# Reading a nanobody interface, swap by swap

The surface this nanobody covered on its target, a YCII-related domain-containing protein from Cyanophyceae, was assembled from several stretches of chain. A short, greasy helix near the N-terminus supplied one part, and further helices and loops added a mix of polar and nonpolar side chains.

Target sequence: MTVDWGLLTGRQGDKGKHQLPNTKHPTPKDKYQMPKYVLLGSYCEDVLEKRAPYRQAHLDGLAKQKESGVLITIGPTKDVTKVFGIYEADDEATVRQLIENDPYWQNGIWTEYSIQEWIQAI

Starting nanobody: EVQLVESGGGLVQPGRSLTLSCAASGYSIEFDVMGWYRQAPGKQRELVAAILGDDIYYADSVKGRFTISRDNAKNSIYLQMNSLRPEDTALYYCAQFLLGPRGVDIVWGQGTQVTVSS

Predicted structure:
């Protein structure tokens, strides 16, 4: 996938400052709730062997995403044929970029996926 | 958490070369967008070069003189700086670009000083 560097160079804020917008300031938006998204995806055949070279990088990426707050939870079904995950982000495009940058997508470990916006009832 | 440590800065004469290194610890950076920024005194911090896989960006002011590279075995990126000029004098920062819930976040190193003086 070709990187659009213009998008990255223009997103550091109005003064190239920092992530101060999310400091512990007590002025949240009233009714805004950041959207949540459900990932449903499929693993390749022979997944346990084929994923081995990419597994640590994959888990590292998931850890970074969880620390940043964009990933709520993720994991495979017990038979390791499907992956389910829940994400939180301003838009679906962010979630699609996370999935398509994942080593499992890039190396054919994940073969299909869908994203649907999700409403958390409890 | 990724931590980034730069090294390799120093005082050099114009026309000489330096190699900057940035070692990442904590997590693999193989699949991340990584970059080098610089900040000269009194100026805004600017992106110098960035890399993701085989896709590479250079600022116009450094094209042909600077080369960014990655060594996944060492979990590191590098900036080879050739034909250095006094205007390259700056504090150089390693950066990792991460997608967060609200867009791109940047993890910064502490910086390494490059001074080009005749």
């Amino acid at each position: 996938m070709t990187v659009d560097w213009g998008l990255l160079t223009g997103r550091q804020g109005d003064k190239g400052k920092h992530q101060l917008p999310n400091t512990k300031h007590p002025t949240p938006k009233d009714k805004y709730q950041m959207p949540k998204y459900v990932l449903l995806g499929s693993y390749c055949e022979d997944v346990l062997e084929k994923r081995a070279p990419y597994r640590q990088a994959h888990l590292d990426g998931l850890a970074k995403q969880k620390e940043s707050g964009v990933l709520i939870t993720i994991g495979p079904t017990k038979d390791v044929t499907k992956v389910f995950g829940i994400y939180e982000a301003d838009d679906e495009a962010t979630v699609r970029q996370l999935i398509e940058n994942d080593p499992y997508w890039q190396n054919g470990i994940w073969t299909e996926y869908s994203i649907q916006e999700w409403i958390q009832a409890i | 958490e990724v931590q980034l440590v730069e090294s390799g800065g120093g005082l050099v004469q114009p026309g000489r070369s330096l190699t900057l290194s940035c070692a990442a610890s904590g997590y693999s950076i193989e699949f991340d967008v990584m970059g080098w920024y610089r900040q000269a005194p009194g100026k805004q911090r600017e992106l110098v070069a960035a890399i993701l896989g085989d896709d590479i960006y250079y600022a116009d002011s450094v094209k042909g003189r600077f080369t960014i590279s990655r060594d996944n075995a060492k979990n590191s990126i590098y900036l080879q700086m050739n034909s250095l000029r006094p205007e390259d004098t700056a504090l150089y920062y390693c950066a990792q670009f991460l997608l967060g819930p609200r867009g791109v976040d940047i993890v910064w190193g502490q910086g390494t000083q490059v001074t080009v003086s005749s």

All structures and binding effects described here were computed, not measured. Residues are numbered sequentially along each chain, without an antibody numbering scheme.

In the starting model, the binder's CDR1 lay against target A57, K64 and P103, and CDR2 gathered around target V3 and W5. CDR3 stretched from target L8 to M34 and D90. Each round changed the parent sequence, meaning the best design so far, and swaps were carried forward only when the variant outranked it.

## Round 1: Position 32

Taken alone, D to N at position 32 gave a variant predicted to bind less tightly than the parent sequence. In CDR1, D32 had formed a salt bridge with target K64. Asparagine is similar in size but neutral, and the variant could not be placed reliably on the target, which suggests that the charge mattered.

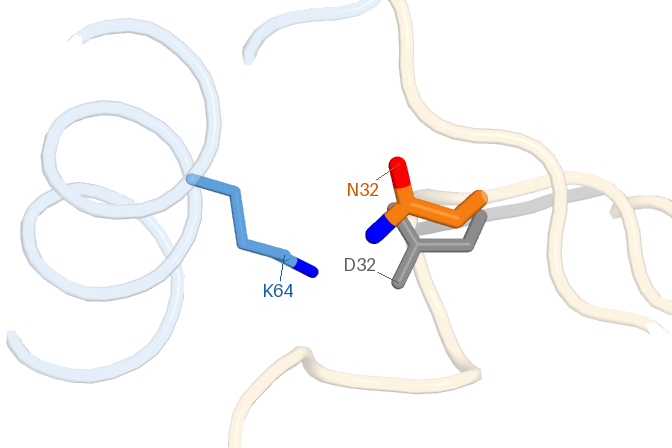
D to N at position 32 near target K64, overlaid on the parent's pose, with the old side chain gray, the new one orange and the target's residues blue. The close-ups each come from a single predicted structure, whose polar contacts are dashed; the text follows the consensus of the predictions, so the two can differ.

## Round 2: Positions 32 and 102

The model said that D to Q at position 32, with R to G at position 102, weakened the interface. Glutamine removed the charge facing target K64, while glycine deleted a CDR3 side chain that had rested on target M34. No dependable pose emerged, and the two effects could not be separated.

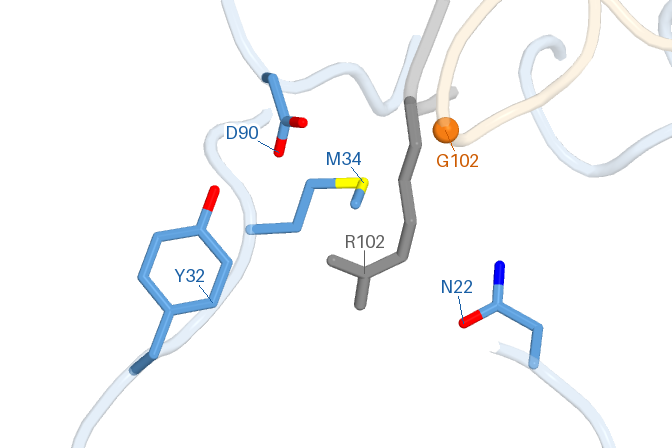
R to G at position 102, overlaid on the parent's pose, near target Y32, M34 and D90.

## Round 3: Position 52

The variant with L to F at position 52 was expected to bind more strongly than the parent sequence. This CDR2 leucine had touched target V3. Phenylalanine kept that contact and reached target N101 and Q106 too, so the larger ring plausibly bridged two parts of the site. The pose also shifted, bringing binder L99 onto target L8 and ending the packing of binder Y27 against target E67. F52 was carried forward.

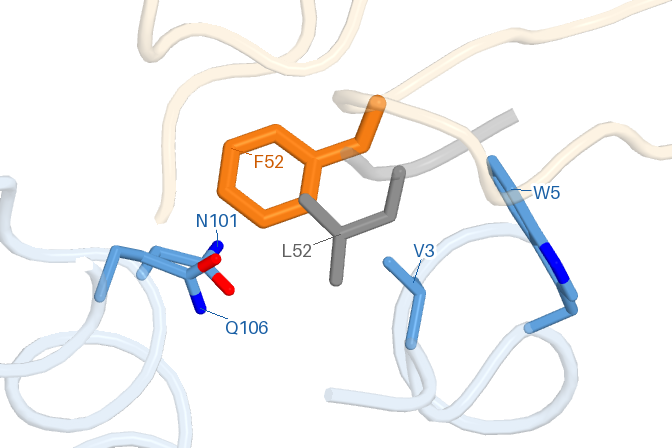
L to F at position 52, with target V3, W5, N101 and Q106.

## Round 4: Position 55

Swapping D to T at position 55 made for a poorer predicted binder. In CDR2, D55 had nestled against target V3 and W5, hydrogen bonding to W5 and to the backbone of V3. Threonine kept only the W5 packing. New contacts elsewhere, including those from binder framework residues Y37 and L47 to target L8, apparently did not repay the lost hydrogen bonds.

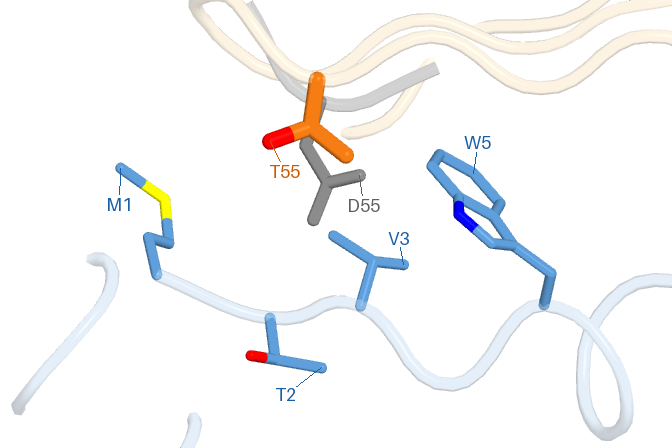
D to T at position 55, with target M1, T2, V3 and W5.

## Round 5: Positions 55 and 102

When D to T at position 55 and R to K at position 102 entered the parent sequence together, predicted binding declined. Lysine preserved the contact with target M34. Threonine leaned on target M1 and W5 but again lacked aspartate's hydrogen bonds, making it the likelier cause given round 4.

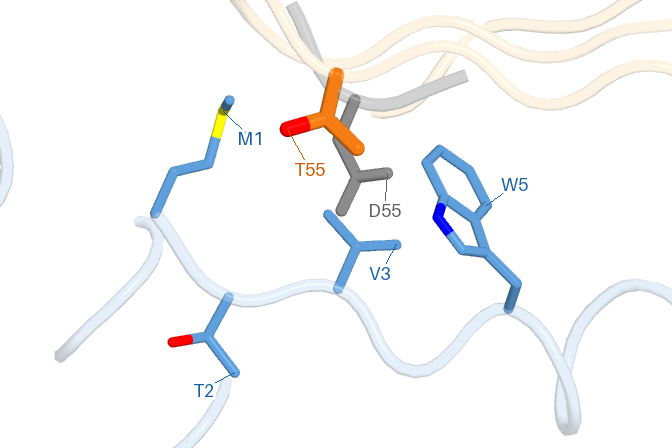
D to T at position 55, beside target M1, T2, V3 and W5.

## Round 6: Positions 101 and 104

With P to R at position 101 and V to I at position 104, modelled binding appeared diminished. In CDR3, P101 had sat against target M34, S68, G69 and V70, with a backbone hydrogen bond to target D90. Arginine gave up S68, kept the rest and added a salt bridge to target E88. Isoleucine touched target L8 as valine had, while binder V33 and L99 left that leucine and binder Y37 and L47 met it. These trades offered no clear explanation for the decline.

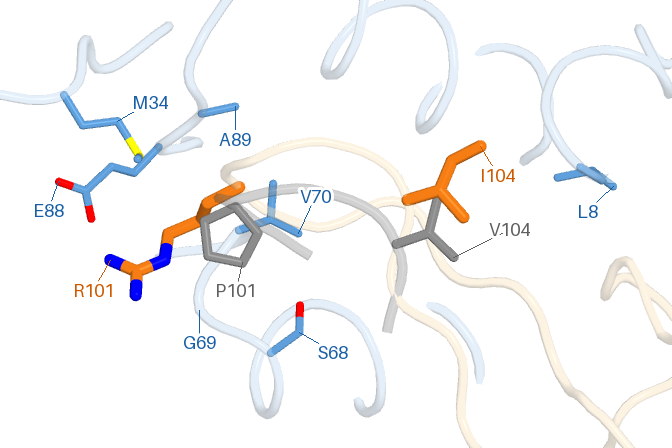
P to R at position 101 and V to I at position 104, with target L8, M34, V70 and E88.

## Round 7: Positions 57 and 101

Taken together, Y to N at position 57 and P to R at position 101 were predicted to bind about as tightly as the parent sequence, which stayed in place. Asparagine in CDR2 still met target W5, and arginine again exchanged target S68 for the salt bridge to target E88. Both swaps may have been neutral, or their effects may have cancelled.

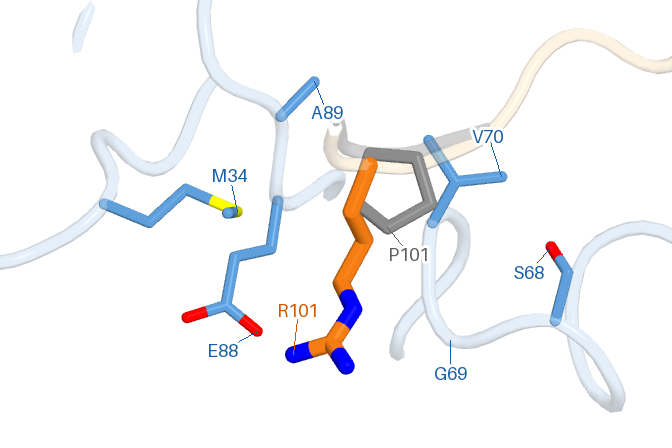
P to R at position 101, with target M34, S68, V70 and E88.

## Round 8: Positions 55 and 97

According to the model, D to Y at position 55 plus F to V at position 97 weakened the interface. Tyrosine hydrogen bonded to the backbone of target M1 but abandoned the bonds to target V3 and W5. Valine in CDR3 still reached target L8. The lost bonds echoed round 4, although the smaller side chain at 97 may also have contributed.

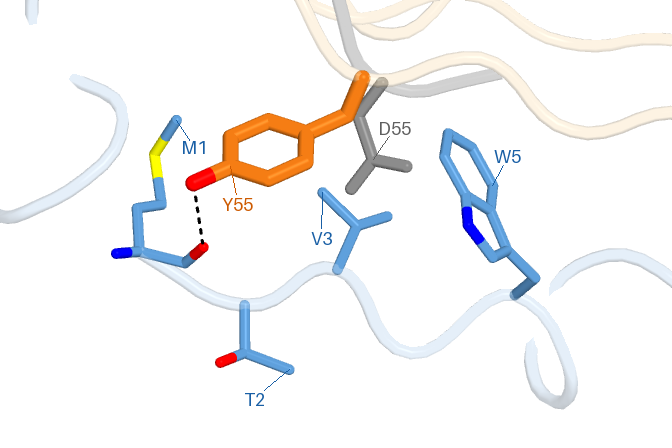
D to Y at position 55, with target M1, T2, V3 and W5.

## Round 9: Position 101

The variant with P to I at position 101 was expected to bind far more weakly than the parent sequence. Proline had fitted against target M34 and the S68 to V70 stretch, whereas isoleucine yielded no trustworthy pose. Since arginine had kept most of those contacts, size alone seems an unlikely cause. Isoleucine's branch next to the backbone may have suited this loop poorly.

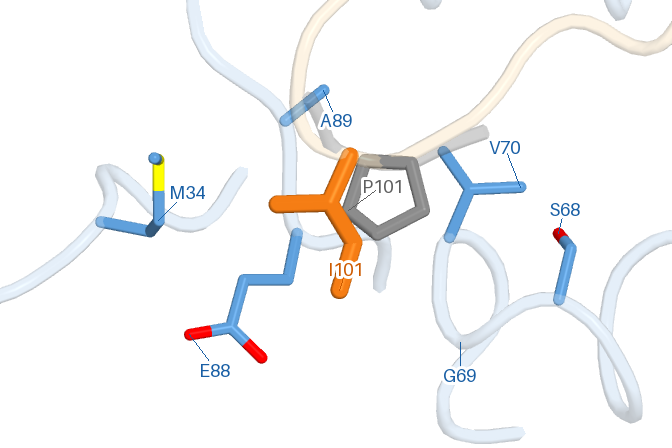
P to I at position 101, with target M34, S68, G69 and V70.

## Round 10: Positions 51 and 57

Pairing I to Y at position 51 with Y to L at position 57 produced a much poorer predicted binder, with no settled placement. Binder I51 had only grazed target W5, while binder Y57 had rested against it. Round 7 suggested that 57 could do without its ring in at least one setting, so a bulky tyrosine at 51 may have disturbed CDR2, but neither swap was tried alone.

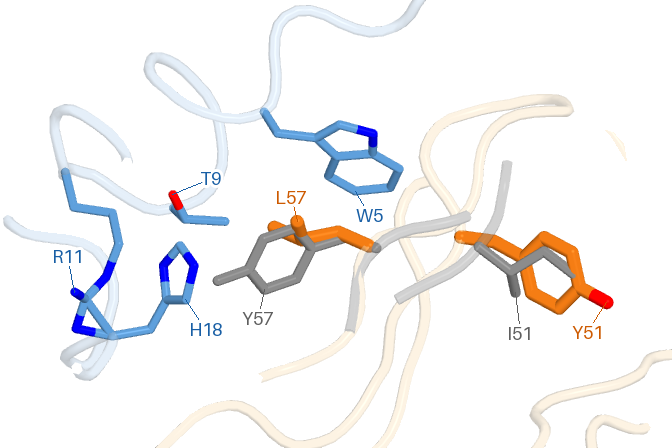
I to Y at position 51 and Y to L at position 57, overlaid on the parent's pose, near target W5 and T9.

## Round 11: Positions 31 and 32

When F to L at position 31 and D to I at position 32 were introduced, computed binding fell sharply. Binder F31 had lain against target A57 and P103, next to the salt bridge from binder D32 to target K64. Removing both ring and charge probably loosened CDR1's hold, though the variant's pose was too uncertain to show how.

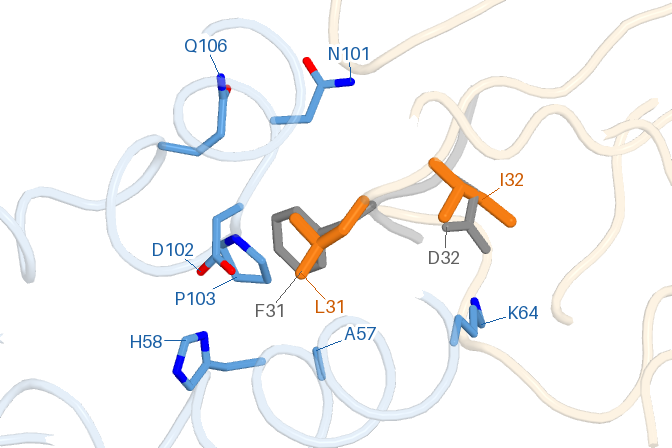
F to L at position 31 and D to I at position 32, overlaid on the parent's pose, near target A57, K64 and P103.

## Round 12: Positions 33 and 97

With V to I at position 33 and F to I at position 97, predicted binding appeared enhanced. Both positions kept their partners: target W5 and L8 for 33 in CDR1, and target L8 for 97. One side chain grew as the other shrank, perhaps improving the fit around this nonpolar helix.

Elsewhere, binder D55 gained target T2 and binder Y57 gained target T9, while binder L47 and L99 lost target T9 and L8, respectively. Both isoleucines were carried forward, with the credit belonging to the pair.

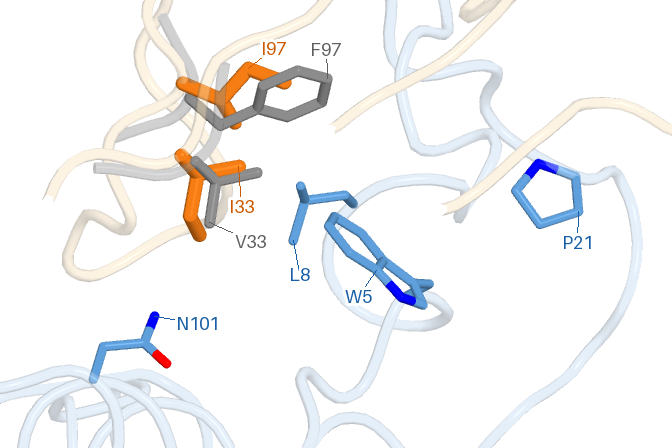
V to I at position 33 and F to I at position 97, with target W5 and L8.

## Round 13: Positions 55 and 105

The variant with D to Y at position 55 and D to G at position 105 was expected to bind far more weakly, and it found no reliable pose. Binder D55 had supplied the hydrogen bonds to target V3 and W5. Binder D105 had merely brushed target S68, although glycine there could have made CDR3 floppier.

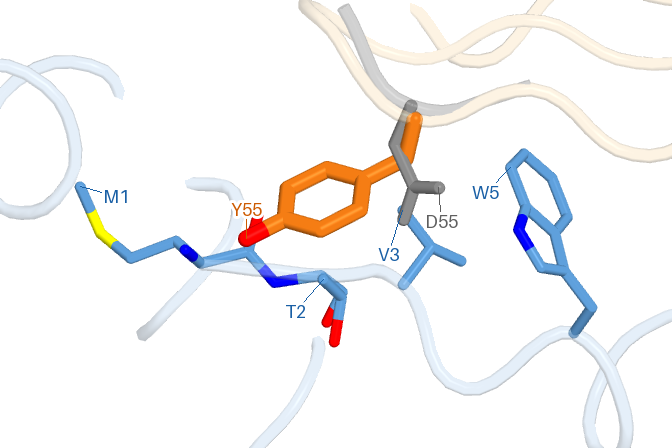
D to Y at position 55, overlaid on the parent's pose, near target T2, V3 and W5.

## Round 14: Positions 31 and 104

Combining F to Y at position 31 with V to L at position 104 gave a far better predicted binder. Tyrosine kept the ring against target A57 and P103 and added a hydrogen bond to target N107, whose amide is a natural partner for a hydroxyl. Leucine maintained the contact with target L8. The new bond is a tempting explanation, but leucine may also have fitted better. Both swaps joined the parent sequence.

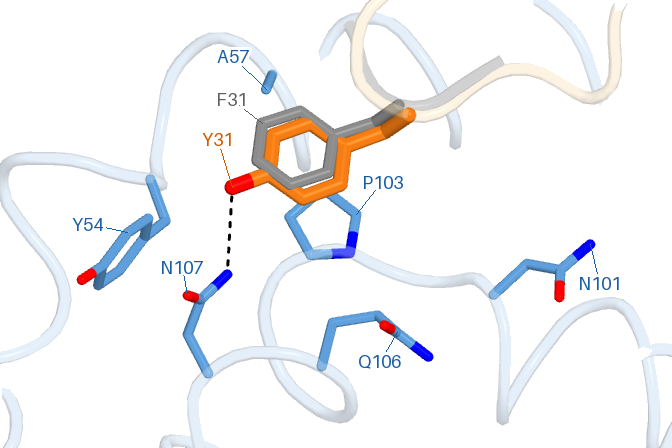
F to Y at position 31, with target A57, P103 and N107.

## Round 15: Position 55

When D to W at position 55 was introduced, predicted binding dropped steeply. Tryptophan touched target T2 and W5 but lost target V3 and aspartate's hydrogen bonds. Despite the greasy neighbors, this spot seemed to call for a compact hydrogen bond acceptor.

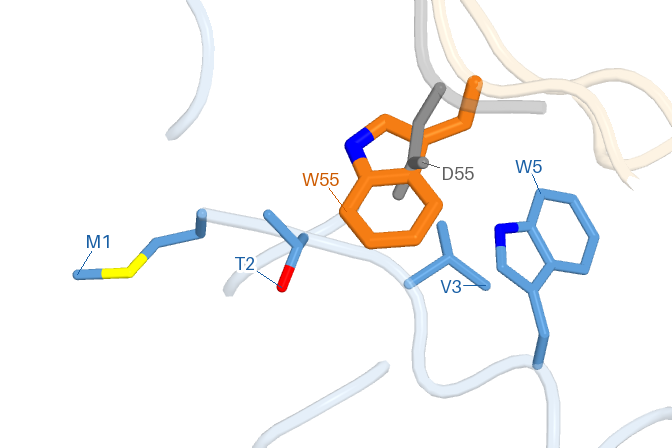
D to W at position 55, with target M1, T2, V3 and W5.

## Round 16: Positions 32 and 101

With D to N at position 32 and P to R at position 101, modelled binding appeared greatly diminished. The variant gave up both the charge facing target K64 and the proline beside target S68, and no convincing pose resulted. Round 1 pointed to asparagine as a liability, though arginine may have added to the loss.

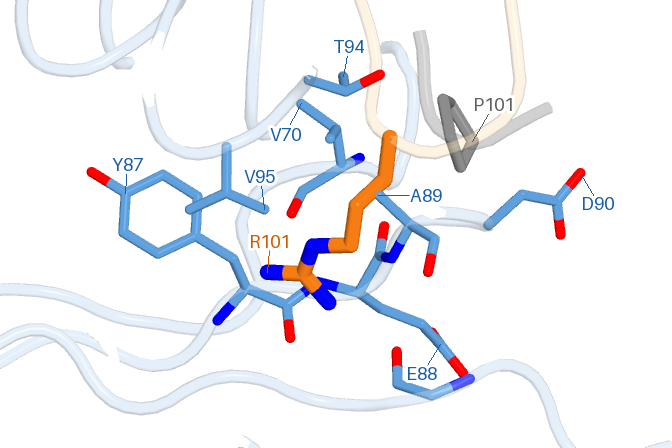
P to R at position 101, overlaid on the parent's pose, near target V70, E88 and D90.

## Round 17: Position 102

Taken alone, R to G at position 102 was predicted to loosen binding relative to the parent sequence. Arginine had lain along target Y32 and M34, whereas glycine only skimmed target M34 and D90. The long side chain probably provided useful packing even without a salt bridge.

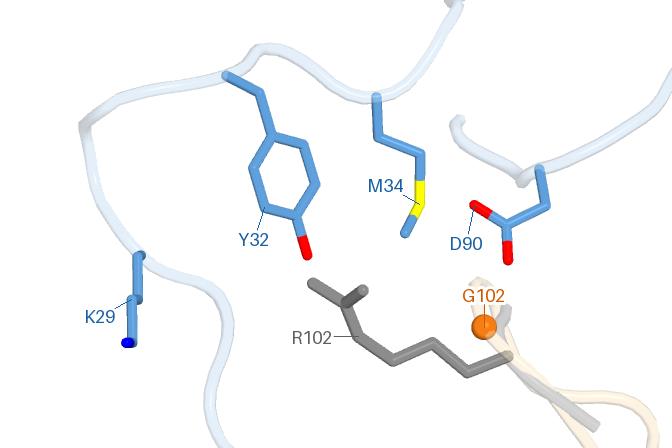
R to G at position 102, with target Y32, M34 and D90.

## Round 18: Positions 55 and 102

The model said that D to Y at position 55, with R to M at position 102, weakened the interface severely. Tyrosine spread across target M1, T2, V3 and W5, but traded aspartate's hydrogen bonds for a bond to the M1 backbone. Methionine kept target M34 and lost target Y32, and binder I33 came away from target W5 and L8. Any of these losses could have contributed.

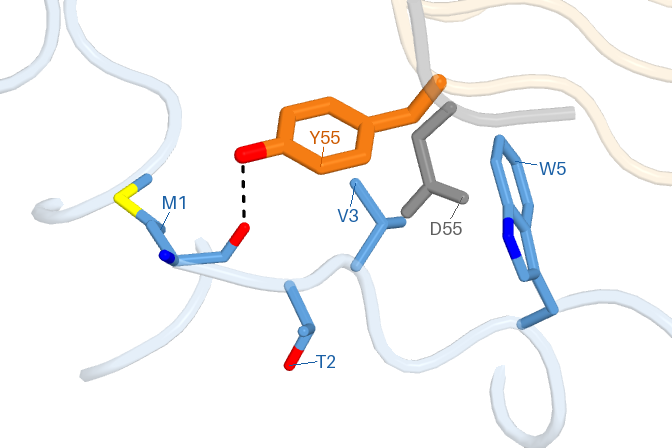
D to Y at position 55, beside target M1, T2, V3 and W5.

## What this target wants

The best design came from round 14 and was predicted to bind far better than the start. It carried Y31, I33, F52, I97 and L104.

Final nanobody: EVQLVESGGGLVQPGRSLTLSCAASGYSIEYDIMGWYRQAPGKQRELVAAIFGDDIYYADSVKGRFTISRDNAKNSIYLQMNSLRPEDTALYYCAQILLGPRGLDIVWGQGTQVTVSS

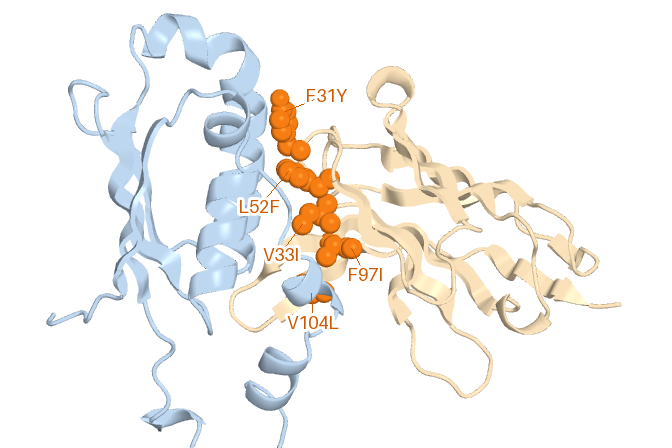
The whole final complex, with the target pale blue, the binder pale orange and side chains that differ from the start as orange spheres.

The predictions favor aspartate at binder positions 32 and 55, the first pairing with target K64 and the second hydrogen bonding to target W5 and the V3 backbone. They also favor aromatic rings at 52, spanning target V3, N101 and Q106, and at 31, where tyrosine covered target A57 and P103 and reached N107.

Around target L8, the preferred set was aliphatic: binder I33, I97 and L104, though these, like Y31, arrived in paired swaps. Binder P101 and R102 completed the interface near target M34, with proline's backbone bonding to target D90 and arginine's length reaching target Y32.

The models argue against neutral replacements at binder position 32, threonine or large rings at 55, isoleucine at 101 and glycine at 102. Extra contacts alone were a poor guide, since variants with a new salt bridge from 101 or broader packing from 55 never outranked the parent sequence. In the favored designs, each swapped residue kept its existing partners, sometimes adding more.